# Designing a minibinder against a Marispirochaeta deacylase

The target, Cys-tRNA(Pro)/Cys-tRNA(Cys) deacylase from Marispirochaeta: MTPALQGLKKTGVIFTIREYDHDPRASAFGPEAAEKLKVEPGRVFKTLVLRSAGGEYSSWMLPVDRQLDLKKAARLAGEKKMELADPGEAERVTGYILGGISPLGQKRRIPVFVDSRALDYETILFSGGKRGLQIEMSPLDFIKISNAEASGSFS

The starting binder, 85 residues long: MSRESFARSLLRFFRGEKIFKKNPEAREEFYALLVEMAKSGFDLSSPENKKLAEKIKELLKKYDPELAEKFEKFIKKKEKEAKKR

Structure prediction before any mutation:
């Protein structure tokens, strides 16, 4: 059981575990999940780790079929400049491996931002903390338990 | 028996409503109010959440008075359900 699932069970919120047979040769993790679970790509959220100029990390969730706009992210975070953390940093900060980074149960507590498009859906999907494992839940319940910021779109 | 949270019911209530697609500024304000309500834990008995529910109703009333009335009934129903023991 991943740290994300352990923490989530303690909250008592309603969620569903969605699993698929991950292909190690898959070229992109988010599109594979959407395809194999037969879910709209816009309902599946990837988690990216950003780093500010001052060395502060944050997690950013957006639909797997969208690209993160770093200037918008910096503005929303109140930072002058932000960039993607490299793979080693992201794994070290979160305690997860790439393609399996969950916004929940991370090794370090860092701010979480979720693209406001999440609120277009009754439920969204995001990593449960390993490849081939997704959590499905209400985006409003997710915001409740994570205290995520959801003030805008990041694309 | 449905395993449905209040949060999911709230989002379902607004599913398919076109007023926010036609009015993106209203949509942003609406989503901000939903986020505030989520962070408060959806306690409909609290003064803060009663104020948020009123702000949502007034926002809807500007664009769709019938939807605002439906929302008020929805909230009253959920308040009643939350008070049952």
């Amino acid at each position: 059981m991943t740290p994300a699932l352990q923490g989530l069970k303690k909250t008592g919120v309603i969620f569903t575990i969605r699993e698929y047979d991950h292909d190690p040769r898959a070229s992109a993790f988010g599109p594979e999940a959407a395809e194999k679970l037969k879910v709209e790509p816009g309902r599946v959220f990837k988690t990216l780790v950003l780093r500010s100029a001052g060395g502060e990390y944050s997690s950013w969730m957006l639909p797997v079929d969208r690209q993160l706009d770093l200037k918008k992210a910096a503005r929303l975070a109140g930072e002058k400049k932000m960039e993607l953390a490299d793979p080693g940093e992201a794994e070290r900060v979160t305690g997860y491996i790439l393609g399996g980074i969950s916004p929940l149960g991370q090794k370090r507590r860092i701010p979480v931002f979720v693209d406001s498009r999440a609120l277009d859906y009754e439920t969204i999907l995001f990593s449960g903390g390993k490849r081939g494992l997704q959590i499905e839940m209400s985006p409003l319940d997710f915001i409740k338990i994570s205290n995520a910021e959801a003030s805008g779109s990041f694309s | 028996m449905s395993r449905e949270s209040f949060a999911r019911s709230l989002l379902r209530f607004f599913r398919g409503e076109k007023i926010f697609k036609k009015n993106p500024e209203a949509r942003e304000e609406f989503y901000a109010l939903l986020v505030e309500m989520a962070k408060s834990g959806f306690d409909l008995s609290s003064p803060e959440n009663k104020k948020l529910a009123e702000k949502i109703k007034e926002l809807l009333k500007k664009y769709d008075p019938e939807l605002a009335e439906k929302f008020e009934k929805f909230i009253k129903k959920k308040e009643k359900e939350a008070k049952k023991r």

The site centers on a hydrophobic patch formed by the target's Leu119, Pro139, Leu140 and Ile143. Around it lie the acidic Asp120, Glu122, Asp141 and Glu149, along with Lys144. The binder meets this surface with its first and third helices and their neighboring loops.

Every structure and outcome here is a computed prediction, not a laboratory measurement. Each mutant is compared with the working design, the best one so far, and a swap is carried forward only if it improves on that design.

## The third helix

Does A38V strengthen or weaken the complex with the target?

Prediction: It weakens it. Ala38 rests against the target's Leu140, and valine keeps that contact while also reaching Lys144. Elsewhere, the binder's Glu28 gains a hydrogen bond to target Ser116, but its Arg8 and Leu11 lose packing on target Thr123 and Glu122, respectively. The branched side chain may be too bulky for this spot.

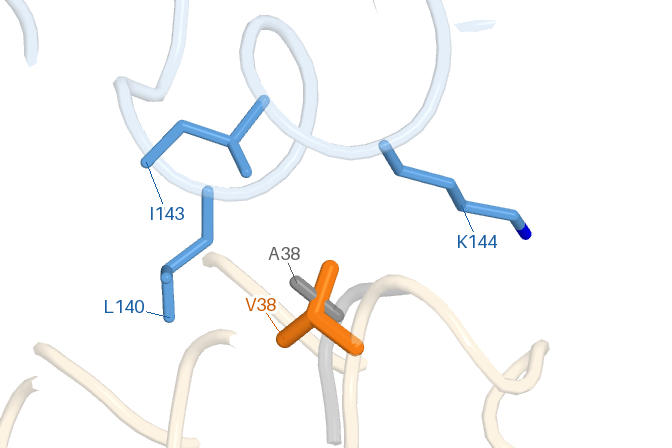
A38V beside target Leu140, Ile143 and Lys144, with the old side chain in gray, the new one in orange and target residues in blue. These views use one predicted model apiece and draw its polar contacts as dashes; the discussion ignores those that don't recur across predictions.

Is the A26F mutant worth pursuing for binding?

Prediction: No, it binds worse. Neither alanine nor phenylalanine makes a lasting contact with the target from here, so the contacts don't explain the loss.

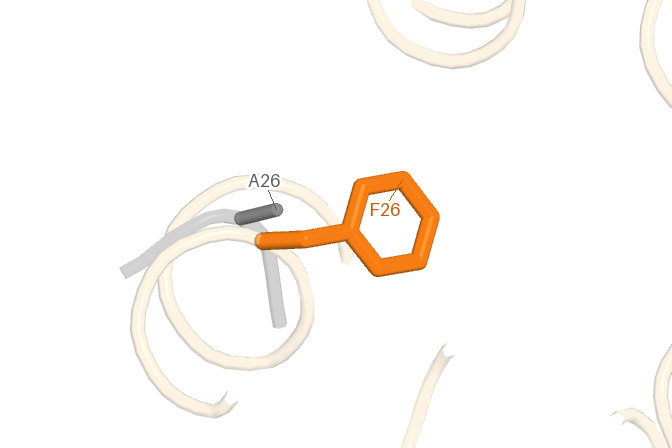
A26F, with no target residue near enough to show.

If the Y31I mutant were built, would it beat the working design at binding?

Prediction: Probably not; they would be even. Tyr31 lies against the target's Leu119 and hydrogen-bonds to Asp120, and isoleucine keeps only the packing. The binder's Leu34 also leaves target Leu140. New contacts may compensate, as binder Arg27 hydrogen-bonds to target Ser116 and Ala38 meets target Ile143. Tyrosine stays.

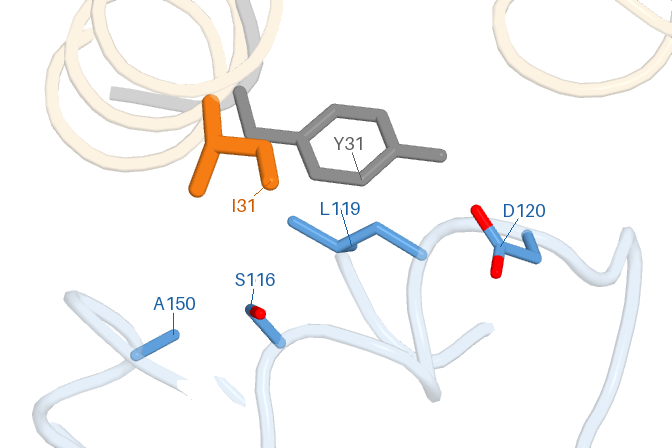
Y31I with target Ser116, Leu119, Asp120 and Ala150.

## The loops and the first helix

How would S5W change the binder's engagement with the target?

Prediction: It weakens engagement. Ser5, in the N-terminal loop, hydrogen-bonds to the target's Asp141, whereas tryptophan leans on Ile14 instead. Binder Arg8 also loses its salt bridge to target Glu122, and Leu34 its contact with target Leu140. A small hydroxyl seems to suit this acidic edge better than a large ring.

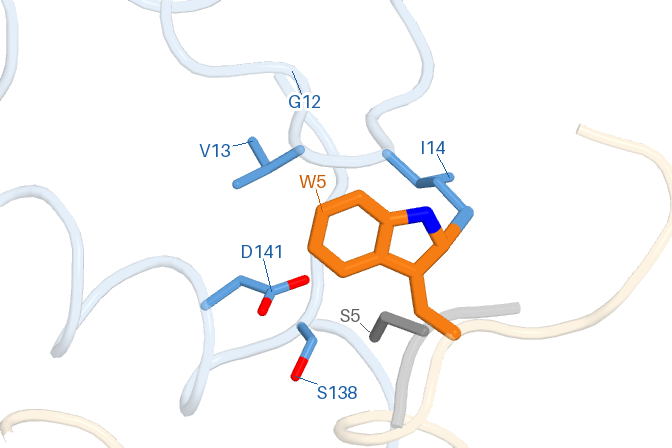
S5W near target Ile14, Ser138 and Asp141.

Should the G41S mutant count as a downgrade from the working design?

Prediction: Yes, a downgrade. Glycine and serine both just graze the target's Lys144, but the mutant loses the distant salt bridge between binder Arg15 and target Glu122. Glycine permits backbone angles that other residues resist, which this loop may need.

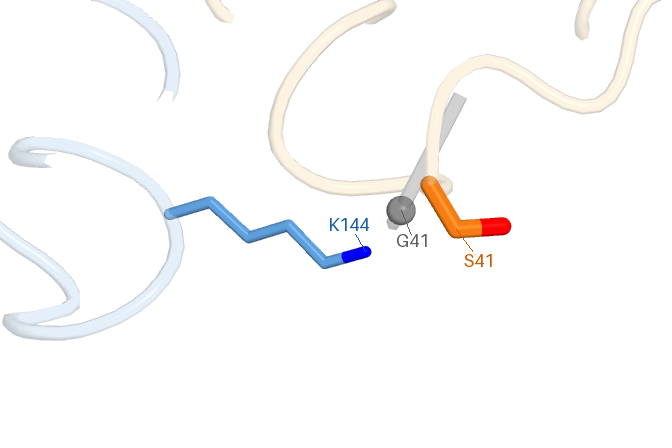
G41S next to target Lys144.

Is R3F positive, negative or null for affinity?

Prediction: Negative, most likely. Arg3, in the N-terminal loop, only brushes the target's Ile14. Phenylalanine settles against target Lys144, while binder Arg8 loses its salt bridge to target Glu122. The new packing apparently fails to repay that loss, and giving up a positive charge near an acidic site may also hurt.

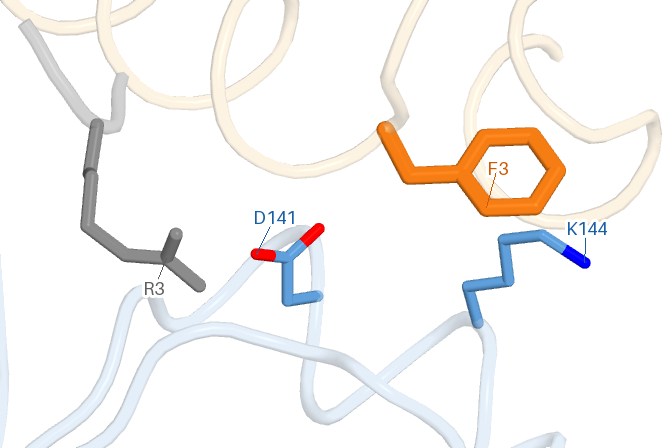
R3F with target Asp141 and Lys144, the old binder overlaid on the new pose.

Does R12Y make the complex stronger or weaker?

Prediction: Weaker. Arg12, on the first helix, both packs against the target's Glu122 and forms a salt bridge with it. Tyrosine preserves the packing but has no charge to offer, and the bridge from binder Arg15 disappears too. Charge pairing seems to be what counts here.

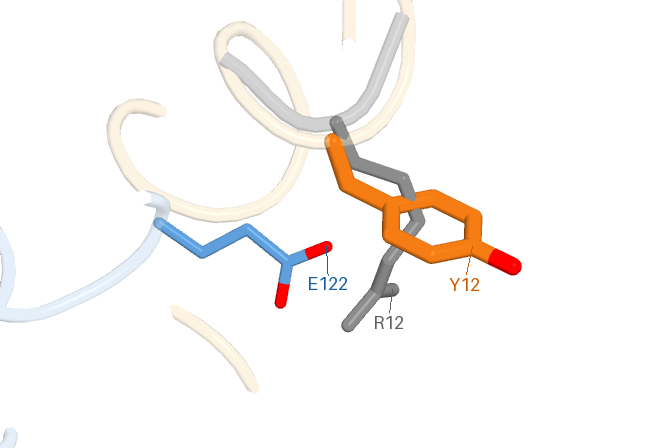
R12Y facing target Glu122.

Is the A7S mutant worth pursuing as a binder?

Prediction: Yes, it binds better. Ala7, on the first helix, touches the target's Leu140. Serine keeps that contact and adds hydrogen bonds to target Ser138 and Asp141. Its hydroxyl probably helps by satisfying polar groups at the edge of the patch while adding little bulk. A7S joins the working design.

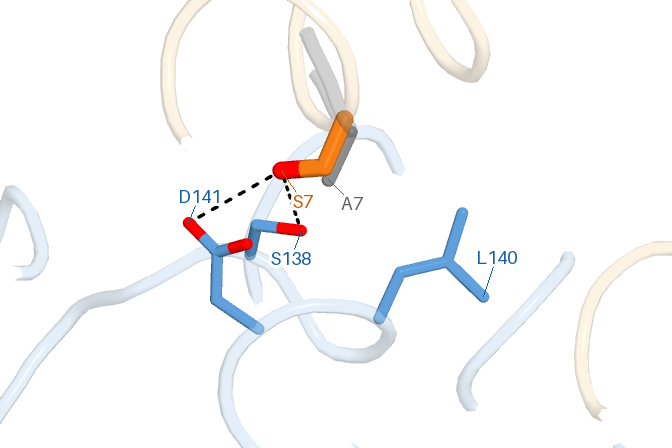
A7S with target Ser138, Leu140 and Asp141.

## The hydrophobic patch and its surroundings

With Ser7 in place, would an A38V mutant outbind the working design?

Prediction: Probably not; it would fall short. Valine again adds the target's Lys144 to alanine's contact with Leu140. This time binder Lys39 loses its salt bridge to target Glu149, and Phe42 comes off target Lys144. A loss in both backgrounds suggests that position 38 has little room to spare.

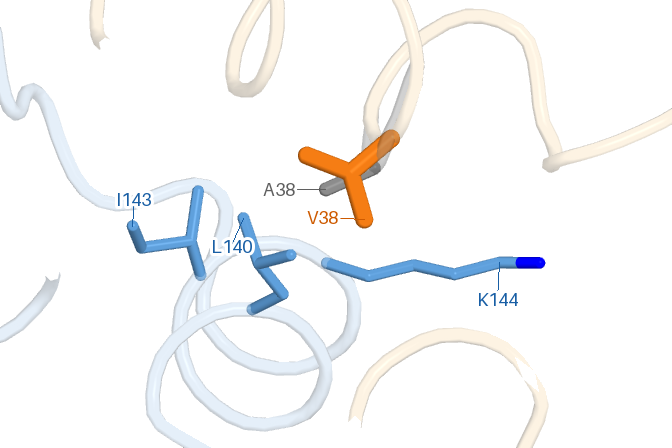
A38V with target Leu140, Ile143 and Lys144.

What would L60I do to engagement with the target?

Prediction: It leaves engagement unchanged. On the fourth helix, neither leucine nor its isomer makes steady contact with the target. Binder Tyr31 loses a hydrogen bond to the backbone of target Leu119, at no evident cost. Leucine is retained.

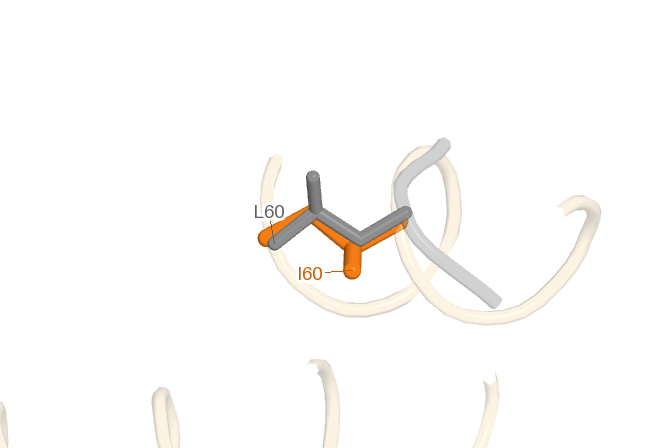
L60I, with no target residue close enough to draw.

Is the L11M mutant a step down from the working design?

Prediction: Yes, a step down. From the first helix, Leu11 nestles against the target's Glu122, Pro139 and Leu140. Methionine trades Pro139 for Leu119 and keeps the others. Both residues are hydrophobic, so leucine's branched, less flexible shape may simply fit better.

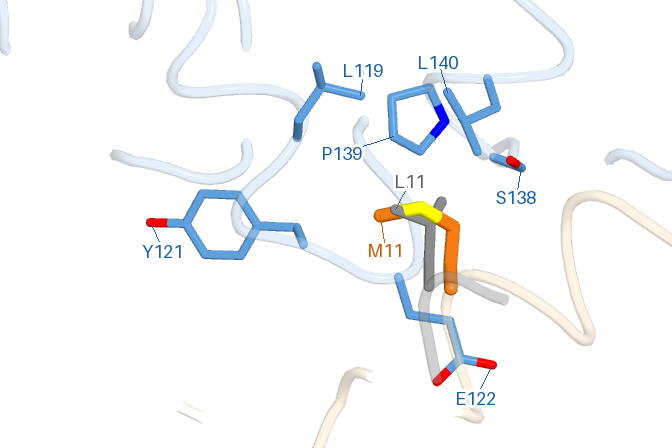
L11M among target Leu119, Glu122, Pro139 and Leu140.

For affinity, does S2A rate as positive, negative or null?

Prediction: Null, most likely. Neither serine nor alanine holds on to the target from this spot near the N-terminus, so the hydroxyl has no interface role to lose. The swap is set aside.

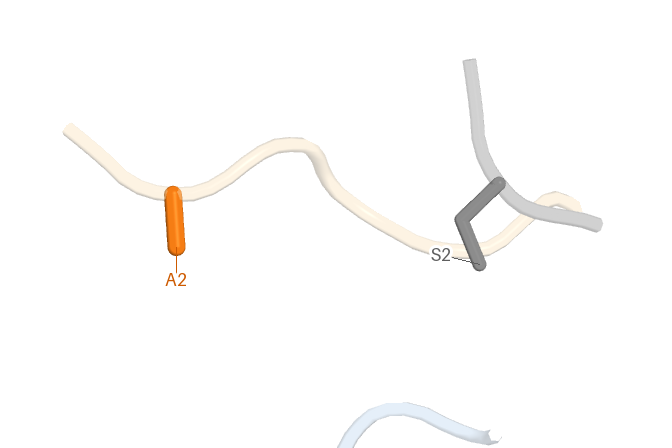
S2A, with the old binder overlaid on the new pose and no target residue in range.

Does F42I tighten or loosen the complex?

Prediction: It loosens it. Phe42, in the loop after the third helix, covers the target's Leu140 and Lys144, while isoleucine reaches only Leu140. Binder Leu11 picks up target Tyr121, but Leu34 slips off target Leu140. The broad ring probably supports packing around the patch better than the smaller side chain can.

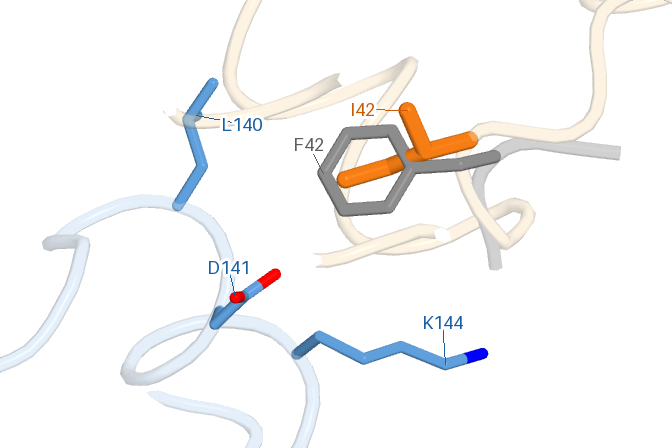
F42I beside target Leu140, Asp141 and Lys144.

Does the V35N mutant merit pursuing for binding?

Prediction: No, it binds less well. Val35, on the third helix, sits on the target's Ile143. Asparagine abandons it, hydrogen-bonding to target Glu149 and the backbone of Ala150 and packing against Ala150. Binder Leu34 also loses target Leu140, and Lys39 its hydrogen bond to the backbone of target Ala148. The new polar contacts seem a poor exchange for hydrophobic cover.

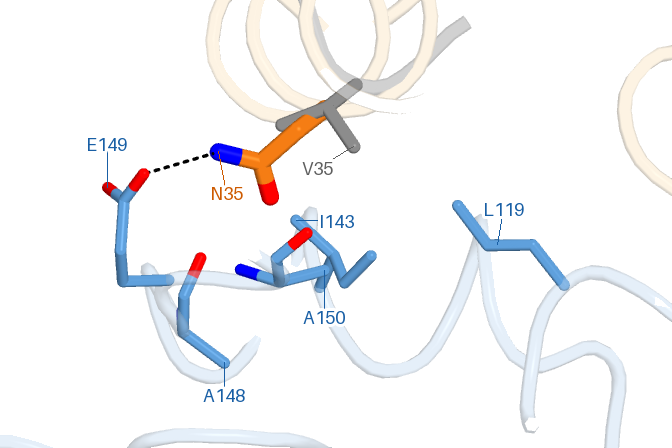
V35N near target Ile143, Ala148, Glu149 and Ala150.

## The rim and outlying positions

If made, would the E4R mutant bind better than the working design?

Prediction: Probably not; the two would be level. Glutamate and arginine alike only skim the target's Ile14, though binder Arg8 gains packing on target Glu122. Reversing a charge seems to achieve little without a partner in reach. Glu4 remains.

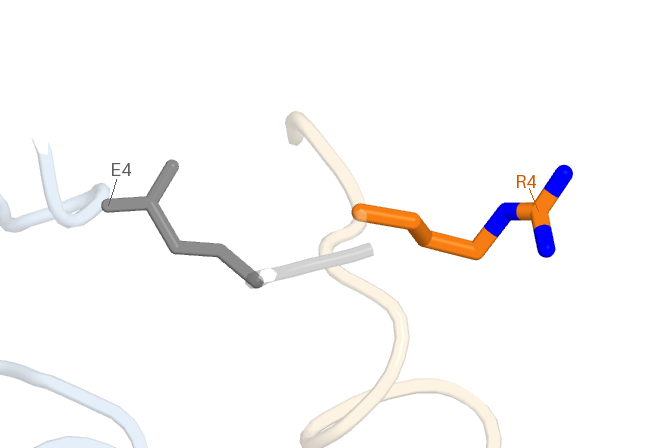
E4R, with the old binder laid onto the new pose and no target residue near enough to show.

How would R27K alter the binder's hold on the target?

Prediction: It strengthens the hold. Arg27, on the third helix, hardly reaches the target's Asp120, whereas lysine forms a salt bridge with it. The charge is the same, so the gain likely comes from better placement. R27K is carried forward.

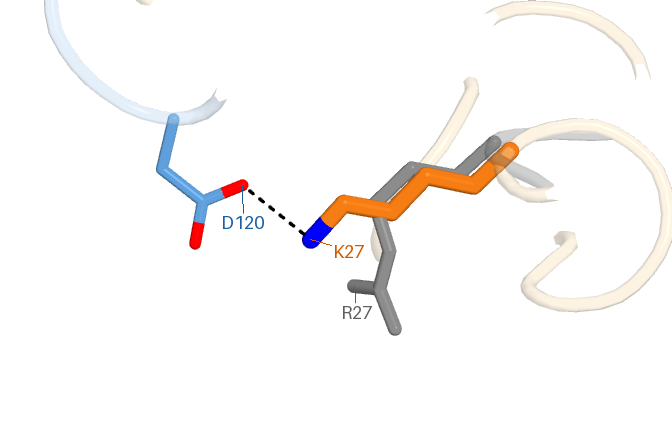
R27K facing target Asp120.

Should the N49H mutant be considered a downgrade from the working design?

Prediction: No, an upgrade. Neither asparagine nor histidine has a steady target contact from this fourth-helix position. Binder Leu11 and Phe42 even lose packing on target Leu119 and Lys144, respectively, so the contacts leave the gain unexplained. N49H is kept.

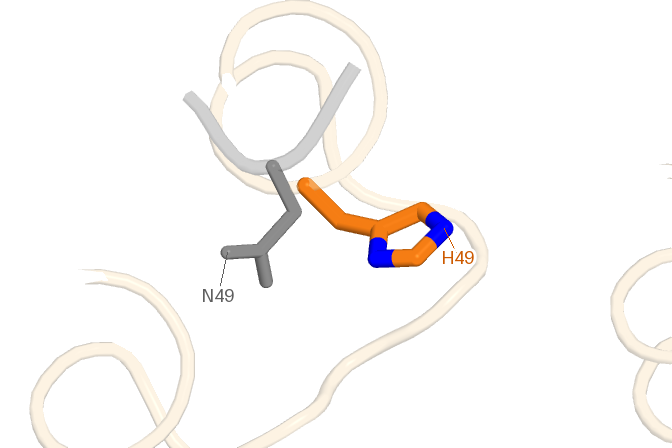
N49H, with no target residue within drawing range.

## What the target wants

The best design overall is A7S/R27K/N49H. It is predicted to bind far better than the starting binder, and its interface is modelled with confidence.

Its sequence: MSRESFSRSLLRFFRGEKIFKKNPEAKEEFYALLVEMAKSGFDLSSPEHKKLAEKIKELLKKYDPELAEKFEKFIKKKEKEAKKR

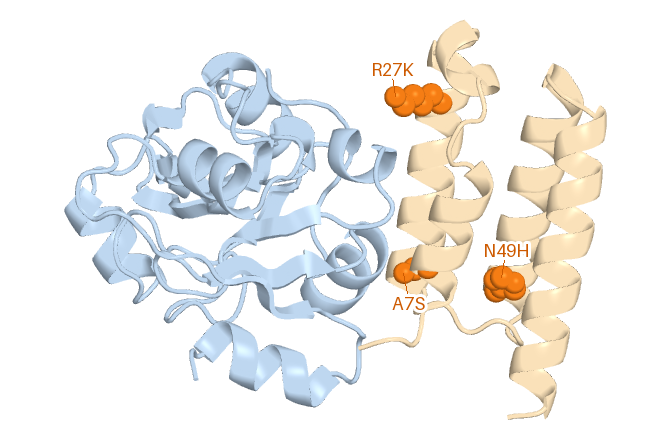
The whole final complex, with the target in pale blue, the binder in pale orange and the side chains that differ from the start as orange spheres.

The predictions favor close-fitting hydrophobic cover over the target's Pro139, Leu140 and Ile143, supplied by binder Leu11, Leu34, Val35, Ala38 and Phe42. They prefer leucine to methionine at 11, a nonpolar residue at 35, a small one at 38 and the aromatic ring at 42. Position 31 covers target Leu119 and accepts either tyrosine or isoleucine.

Around that patch, they favor polar groups with a partner in reach. Binder Ser5 and Ser7 bond to target Asp141, with Ser7 also reaching target Ser138. Binder Arg8, Arg12 and Arg15 pair with target Glu122, Lys27 with target Asp120, and Lys39 with target Glu149. Away from the target, histidine is favored at 49 for reasons that remain unclear.

The models argue against the large aromatics tried at binder positions 3, 5, 12 and 26, and against replacing Gly41 with serine. A new contact is no sure sign of progress, since several mutants gain one, lose established packing or salt bridges, and are predicted to bind worse.